The target is a bacterial S-adenosylmethionine decarboxylase proenzyme.

Target sequence: MTKALGKHLIAELWVREPHLLNDLELVRDTLLAASKCGGFTVLDLSSHTFSPHGVTAVVLLSESHMSIHTWPEHGYAAVDIFTCGGSPRKALEEIERRLDVDRMEVRELDRGLLGQAPARPPHSDRDRRVDLSRAV

Starting minibinder sequence: SLLRRMRVGLEYARTMAEMLGFAPAQRQLIADYEAFYLDFERLARAGEADEGVLEETRRRYRAYVARIDAIIRELQNQ

Modelled complex:
Amino acid sequence: MTKALGKHLIAELWVREPHLLNDLELVRDTLLAASKCGGFTVLDLSSHTFSPHGVTAVVLLSESHMSIHTWPEHGYAAVDIFTCGGSPRKALEEIERRLDVDRMEVRELDRGLLGQAPARPPHSDRDRRVDLSRAV
Amino acid sequence: SLLRRMRVGLEYARTMAEMLGFAPAQRQLIADYEAFYLDFERLARAGEADEGVLEETRRRYRAYVARIDAIIRELQNQ
């Protein structure tokens, strides 16, 4: 049976306090903590703040990568977690906790489907979408 | 920490006020928030922020954040 080489979580995050998405140190610390919770090995972390607002950060992992791009003016962040090991869902849960996420939608994709029959649509686990709306 | 969250929020509000062109009343809200931040900073440095002060500070902080975010959303639709 075909096994995927990796798993890619693509997450949409909406946060309660939009200005936190403009805090470079919080975003960097969040990705490092998420890496630990996911059982990943961090090789490098690159980050950048944009004028007038917005943060991008990318963690290079032995297991591939994680990235975040923030739009504080929309209270929104885009998170990618691509790994060949560990627990990407535990990593995403830590990001959710540290950024005080109000609502989250997650899509999960298998990557590297070797031996897959040709001409098939890419497999995705759209049943794993999560709505984390919270009373405030 | 609460103090850091308040400071980051104030810095962000100032940036958005310049970019979006806040009206005088809207700028006064930021000035009120700054005064509130500075008062709490003084109490926190003096070790005078008891649980009651912290609870009230969190409540007011959240109110400022909500009001400023509402202004930002309104102006972005212009």

All structures and binding effects described here are computed predictions, not measurements.

## Design 1

Replacing R with S at position 5 and Q with A at position 76 makes predicted binding much weaker. In the starting binder, which serves as the template, R5 forms a salt bridge with target E17, a backbone hydrogen bond to H19 and a contact with L20, while binder Q76 only grazes target E73. The variant has no reliable pose, but losing the arginine is the likelier cause.

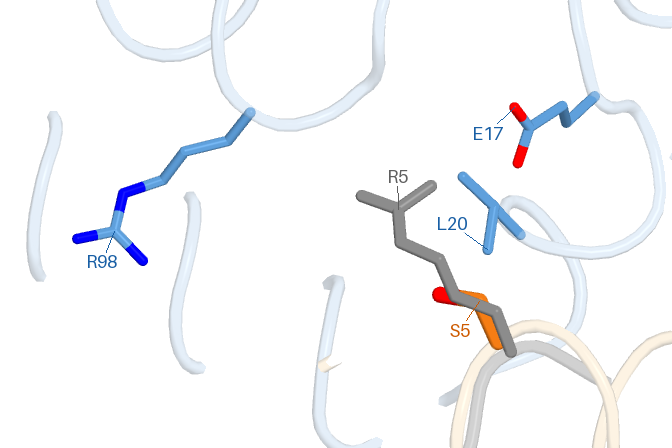
R to S at position 5 near target E17 and L20, with the old side chain gray, the new one orange and target residues blue. Dashes in these pictures mark polar contacts in a single prediction; some don't hold up in repeat predictions, and the text doesn't count them.

## Design 2

Y to F at position 12 and Y to L at position 61 are predicted to leave a much weaker binder. In the template, Y12 hydrogen-bonds to the backbone of target P72 and E73, and binder Y61 to target E17 and H19. Both hydroxyls go at once and no dependable complex emerges, so their effects cannot be separated.

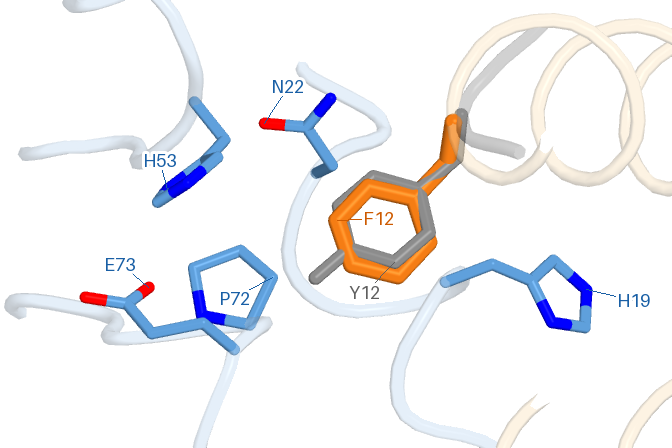
Y to F at position 12, with target H19, N22, P72 and E73.

## Design 3

Y to P at position 12, Y to V at position 61 and D to N at position 69 are expected to render the binder far less potent than the template. Its placement is unresolved. Two rings that rest on target H19 are removed, and proline may also distort helix 1.

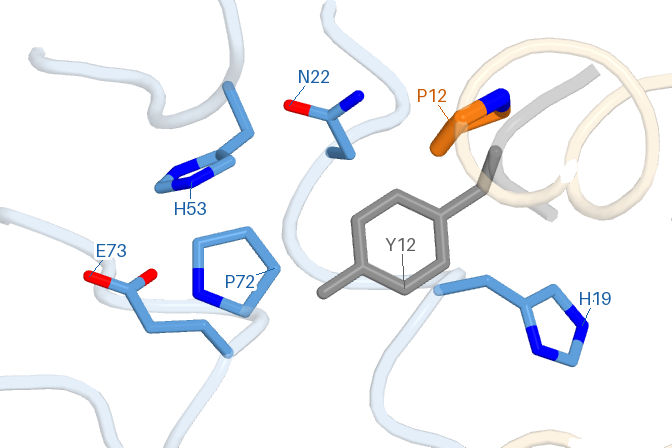
Y to P at position 12, laid onto the template's pose near target H19 and P72.

## Design 4

The variant with R to K at position 4, Y to F at position 61 and V to I at position 65 is classed by prediction as strongly affinity-lowering. No convincing pose results. Lysine keeps the charge that pairs with target D23, but phenylalanine cannot make the tyrosine's hydrogen bonds to target E17 and H19, and isoleucine may crowd that histidine.

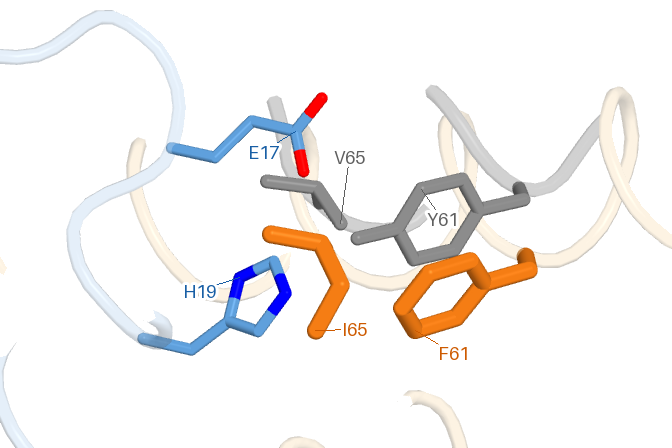
Y to F at position 61 and V to I at position 65, with target E17 and H19.

## Design 5

The replacements are R to K at position 4, G to H at position 9 and V to S at position 65. The predicted hold on the target is far looser, with no settled pose. Template V65 lies against target H19 and G9 just brushes it, so the changes may disturb the packing around that ring.

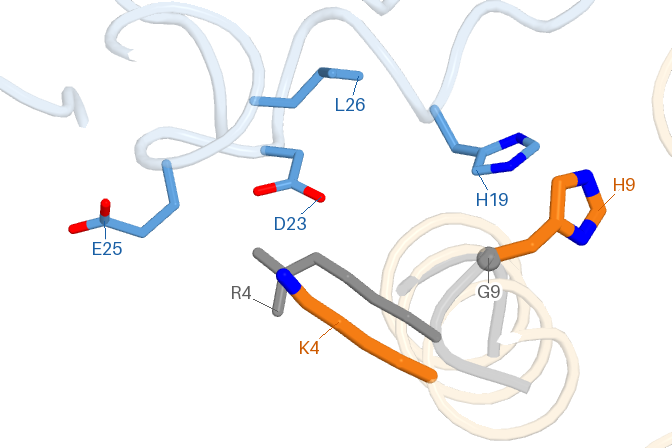
R to K at position 4 and G to H at position 9, with target H19 and D23.

## Design 6

Between the template and a variant with R to A at position 5, V to S at position 65 and D to E at position 69, the better predicted binder is the template. Binder A5 loses the salt bridge to target E17, and binder S65 hardly reaches target H19. These losses apparently outweigh a new contact from binder Y12 to target H53. Position 69 still rests on target P18.

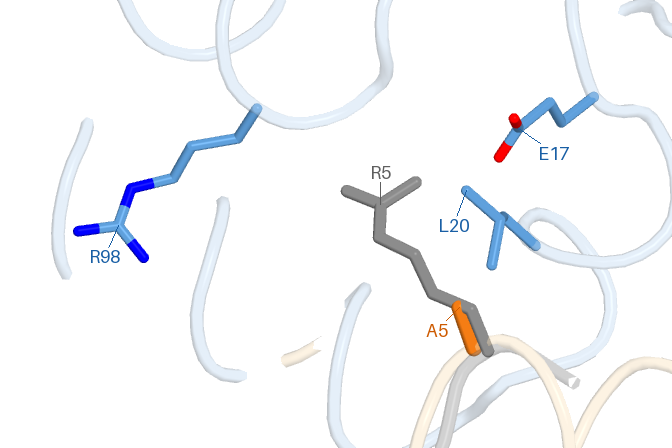
R to A at position 5, with target E17 and L20.

## Design 7

G to R at position 9 and Y to Q at position 61 make modelled binding much weaker. The bound arrangement is uncertain. Glutamine can hydrogen-bond but lacks the ring that lies against target E17 and H19, while arginine adds bulk and charge nearby.

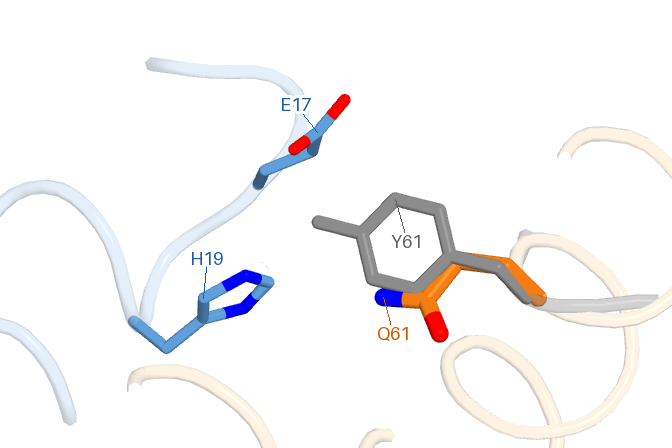
Y to Q at position 61, laid onto the template's pose beside target E17 and H19.

## Design 8

R to T at position 5, V to Y at position 8 and T to F at position 15 leave a far weaker predicted binder, with no trustworthy pose. Threonine cannot form the salt bridge to target E17, and tyrosine may be too large where valine fits against target H19 and D23.

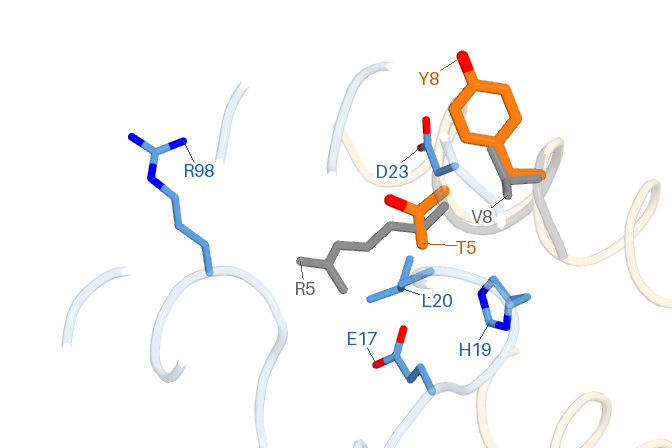
V to Y at position 8 and R to T at position 5, laid onto the template's pose near target E17, H19 and D23.

## Design 9

G to E at position 9, D to N at position 69 and R to K at position 73 are predicted to render the binder much less potent. It cannot be placed reliably. Binder R73 has no lasting target contact to lose, so one possible cause is the new negative charge near target H19, in an already acidic patch.

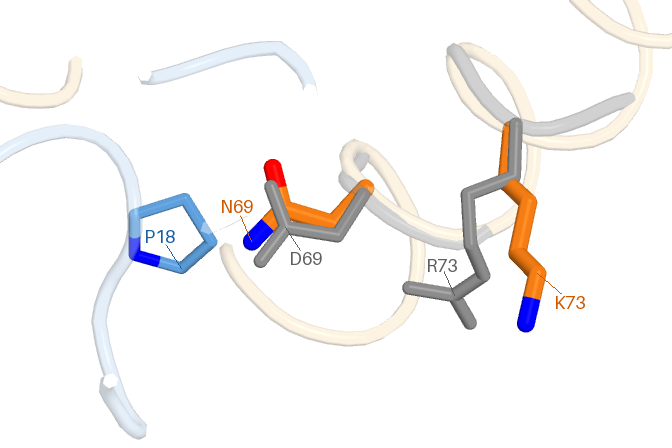
D to N at position 69 and R to K at position 73, laid onto the template's pose with target P18.

## Design 10

The variant with R to M at position 4, Y to E at position 12 and M to Q at position 19 is computed to be strongly affinity-lowering. It finds no clear pose. It gives up both the charge that pairs with target D23 and the ring that covers target H19, N22 and P72, and either loss could matter.

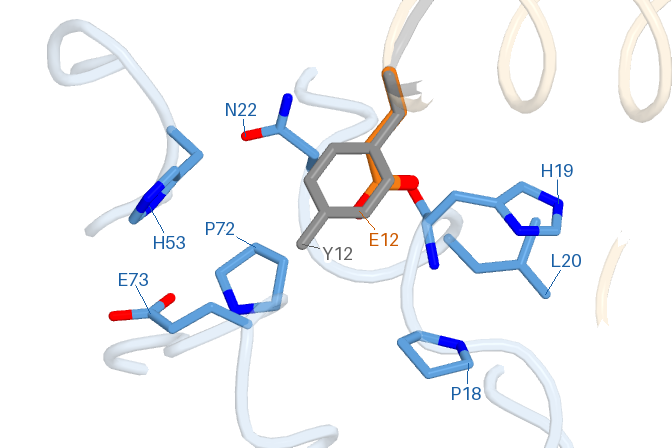
Y to E at position 12, laid onto the template's pose near target H19, N22 and P72.

## Design 11

The replacements are G to L at position 9 and M to E at position 19. The predicted hold is tighter, and this design becomes the template. Binder L9 packs against target H19, which glycine scarcely reaches, plausibly filling a gap with a side chain that also favors a helix. Binder E19 keeps methionine's contact with target P52 but not H53, and binder D69 eases off target P18.

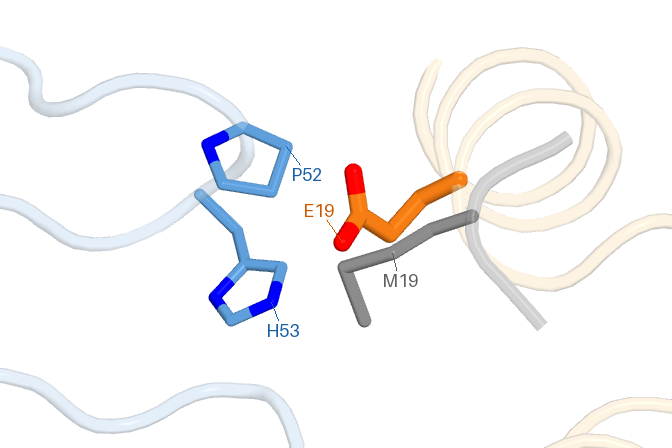
M to E at position 19, with target P52 and H53.

## Design 12

Between the template and a variant with Y to L at position 12 and D to E at position 69, the predictions favor the template by far. The variant's pose is unclear. Leucine lacks the hydrogen bond to the backbone of target E73, and probably cannot match a flat ring against target H19, N22 and P72.

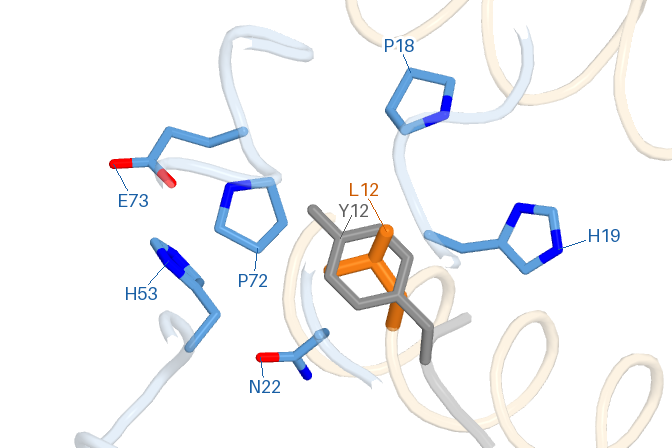
Y to L at position 12, with target H19, N22, P72 and E73.

## Design 13

L to I at position 9, Y to W at position 12 and T to S at position 15 make predicted binding much weaker. In the template, L9 and Y12 both meet target H19, and T15 meets target P52. Tryptophan may be too bulky or isoleucine the wrong shape, but there is no credible pose to settle this.

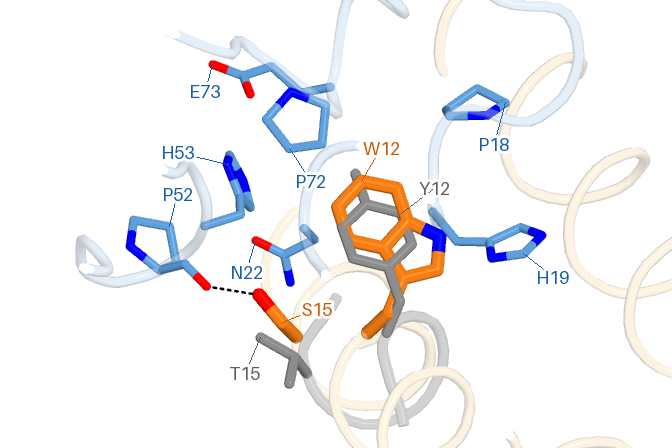
Y to W at position 12 and T to S at position 15, with target H19, P52 and P72.

## Design 14

R to K at position 5, E to G at position 19 and Y to Q at position 61 are expected to leave a much weaker binder. No firm pose emerges. Both binder partners of target E17 change together, while glycine removes the side chain touching target P52 and may loosen helix 1.

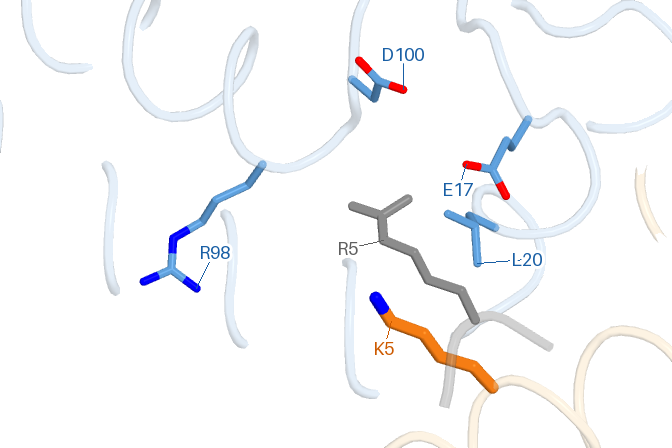
R to K at position 5, with target E17 and L20.

## Design 15

V to N at position 8, L to Y at position 9 and Y to F at position 12 are modelled as rendering the binder far less potent, with an undetermined pose. All three positions touch target H19 in the template. A polar residue at 8 or a large ring at 9 could spoil that packing.

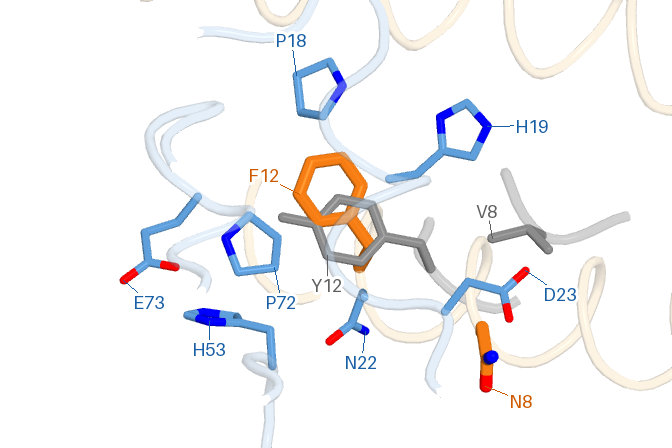
Y to F at position 12 and V to N at position 8, with target H19, D23 and P72.

## Design 16

The variant with Y to F at position 12, D to N at position 69 and Q to F at position 76 is predicted to be affinity-enhancing, and becomes the template. Binder F12 loses the hydrogen bond to target E73 but keeps target H19, N22 and P72 and adds H53. Binder N69 settles against target P18, and F76, like the glutamine, lies on target E73.

Elsewhere, binder E19 gains a hydrogen bond to target H53, and binder R4 loses a salt bridge to target E25. No single replacement can take the credit. However, the hydroxyl at 12 appears dispensable, suggesting that designs 2 and 15 suffer from their other replacements.

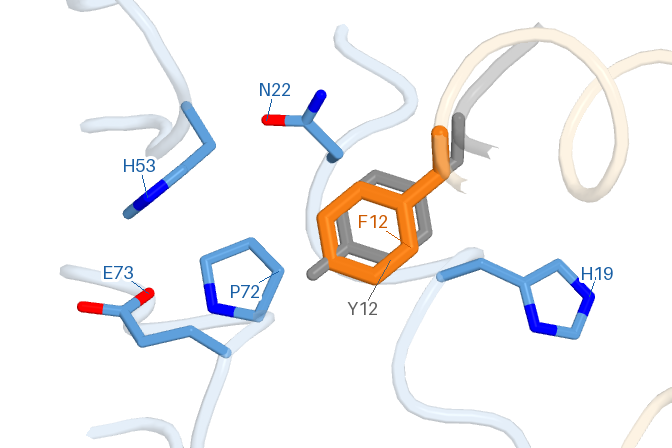
Y to F at position 12, with target H19, N22, H53 and P72.

## Design 17

The replacements are V to N at position 8, L to Q at position 9 and T to I at position 15. The predicted hold is much looser. Binder N8 and Q9 still touch target H19, and I15 keeps target P52, but position 8 loses target L20 and D23. Binder R5 also leaves target L20, and V65 leaves target H19.

New packing from binder F12 to target P18 and binder E19 to target H53 does not compensate. This suggests that positions 8 and 9 are better kept nonpolar.

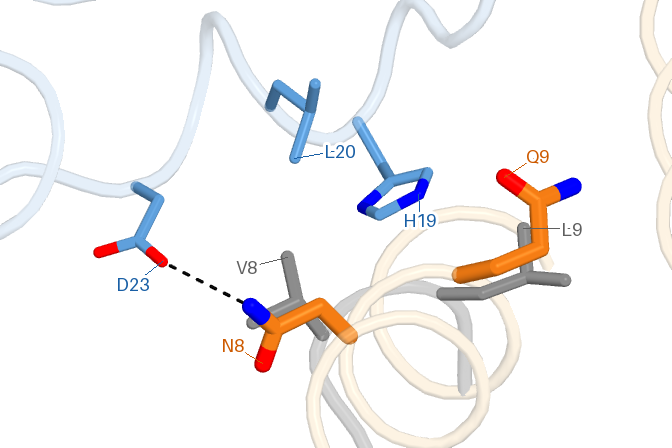
V to N at position 8 and L to Q at position 9, with target H19, L20 and D23.

## Design 18

Between the template and a variant with R to K at position 14, G to A at position 52 and F to Q at position 76, the better predicted binder is the variant, which becomes the template. The restored Q76 hydrogen-bonds to the backbone of target E73, where phenylalanine only packs. Binder positions 14 and 52 make no persistent target contact before or after, but alanine may steady helix 3, so the gain need not come from that bond alone.

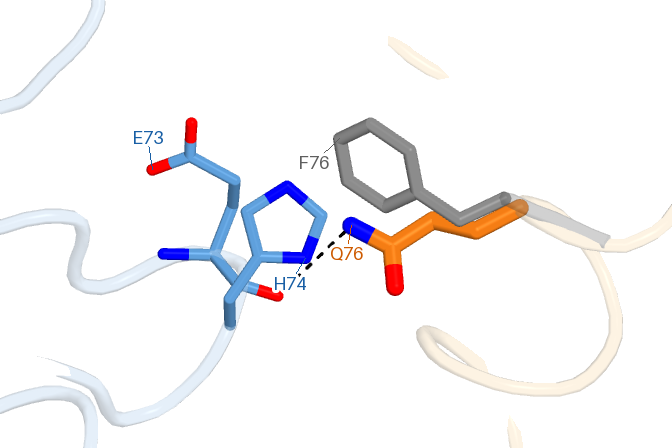
F to Q at position 76, with target E73 and H74.

## Design 19

R to Y at position 4, R to Y at position 5 and T to F at position 15 make predicted binding much weaker. The complex is poorly defined. Neutral tyrosines cannot keep the salt bridges to target D23 and E17, which is a likely reason.

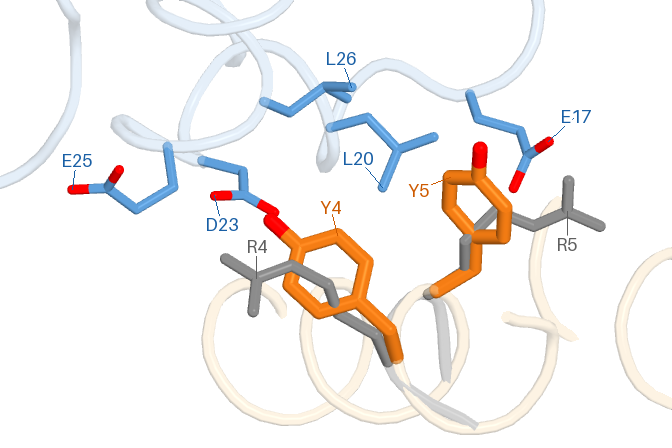
R to Y at positions 4 and 5, laid onto the template's pose near target E17, L20 and D23.

## What the target wants

Design 18 is the best overall and is predicted to bind far better than the start. It carries L9 and E19 from design 11, F12 and N69 from design 16, and its own K14 and A52, with Q76 restored.

Final sequence: SLLRRMRVLLEFAKTMAEELGFAPAQRQLIADYEAFYLDFERLARAGEADEAVLEETRRRYRAYVARINAIIRELQNQ

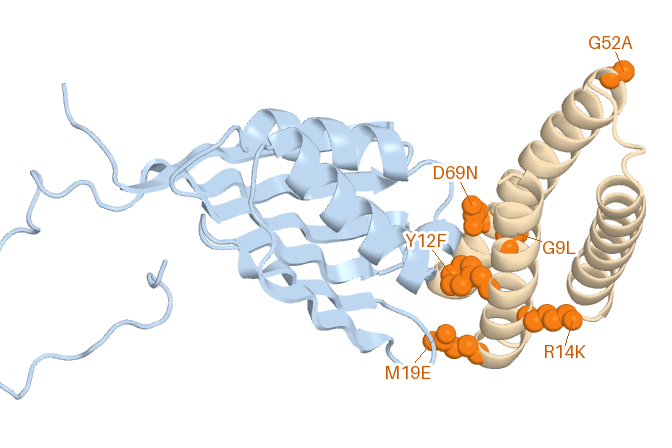
The final complex, with the target pale blue, the binder pale orange and side chains that differ from the start as orange spheres.

The predictions favor a nonpolar cradle around target H19, built from binder V8, L9, F12 and V65. Beside it, they favor arginines at 4 and 5 to pair with target D23 and E17, and tyrosine at 61 to hydrogen-bond with target E17 and H19. At the edges, polar binder residues fit well: T15 against target P52, N69 against target P18, and E19 and Q76 hydrogen-bonding to target H53 and the E73 backbone, respectively.

The predictions disfavor designs that replace binder R4, R5, V8, T15, Y61 or V65, put polar, charged or aromatic residues at 9, or use P, E, L or W at 12. Even conservative replacements appear in losing designs. Every design combines several replacements, so these preferences for single positions remain inferences.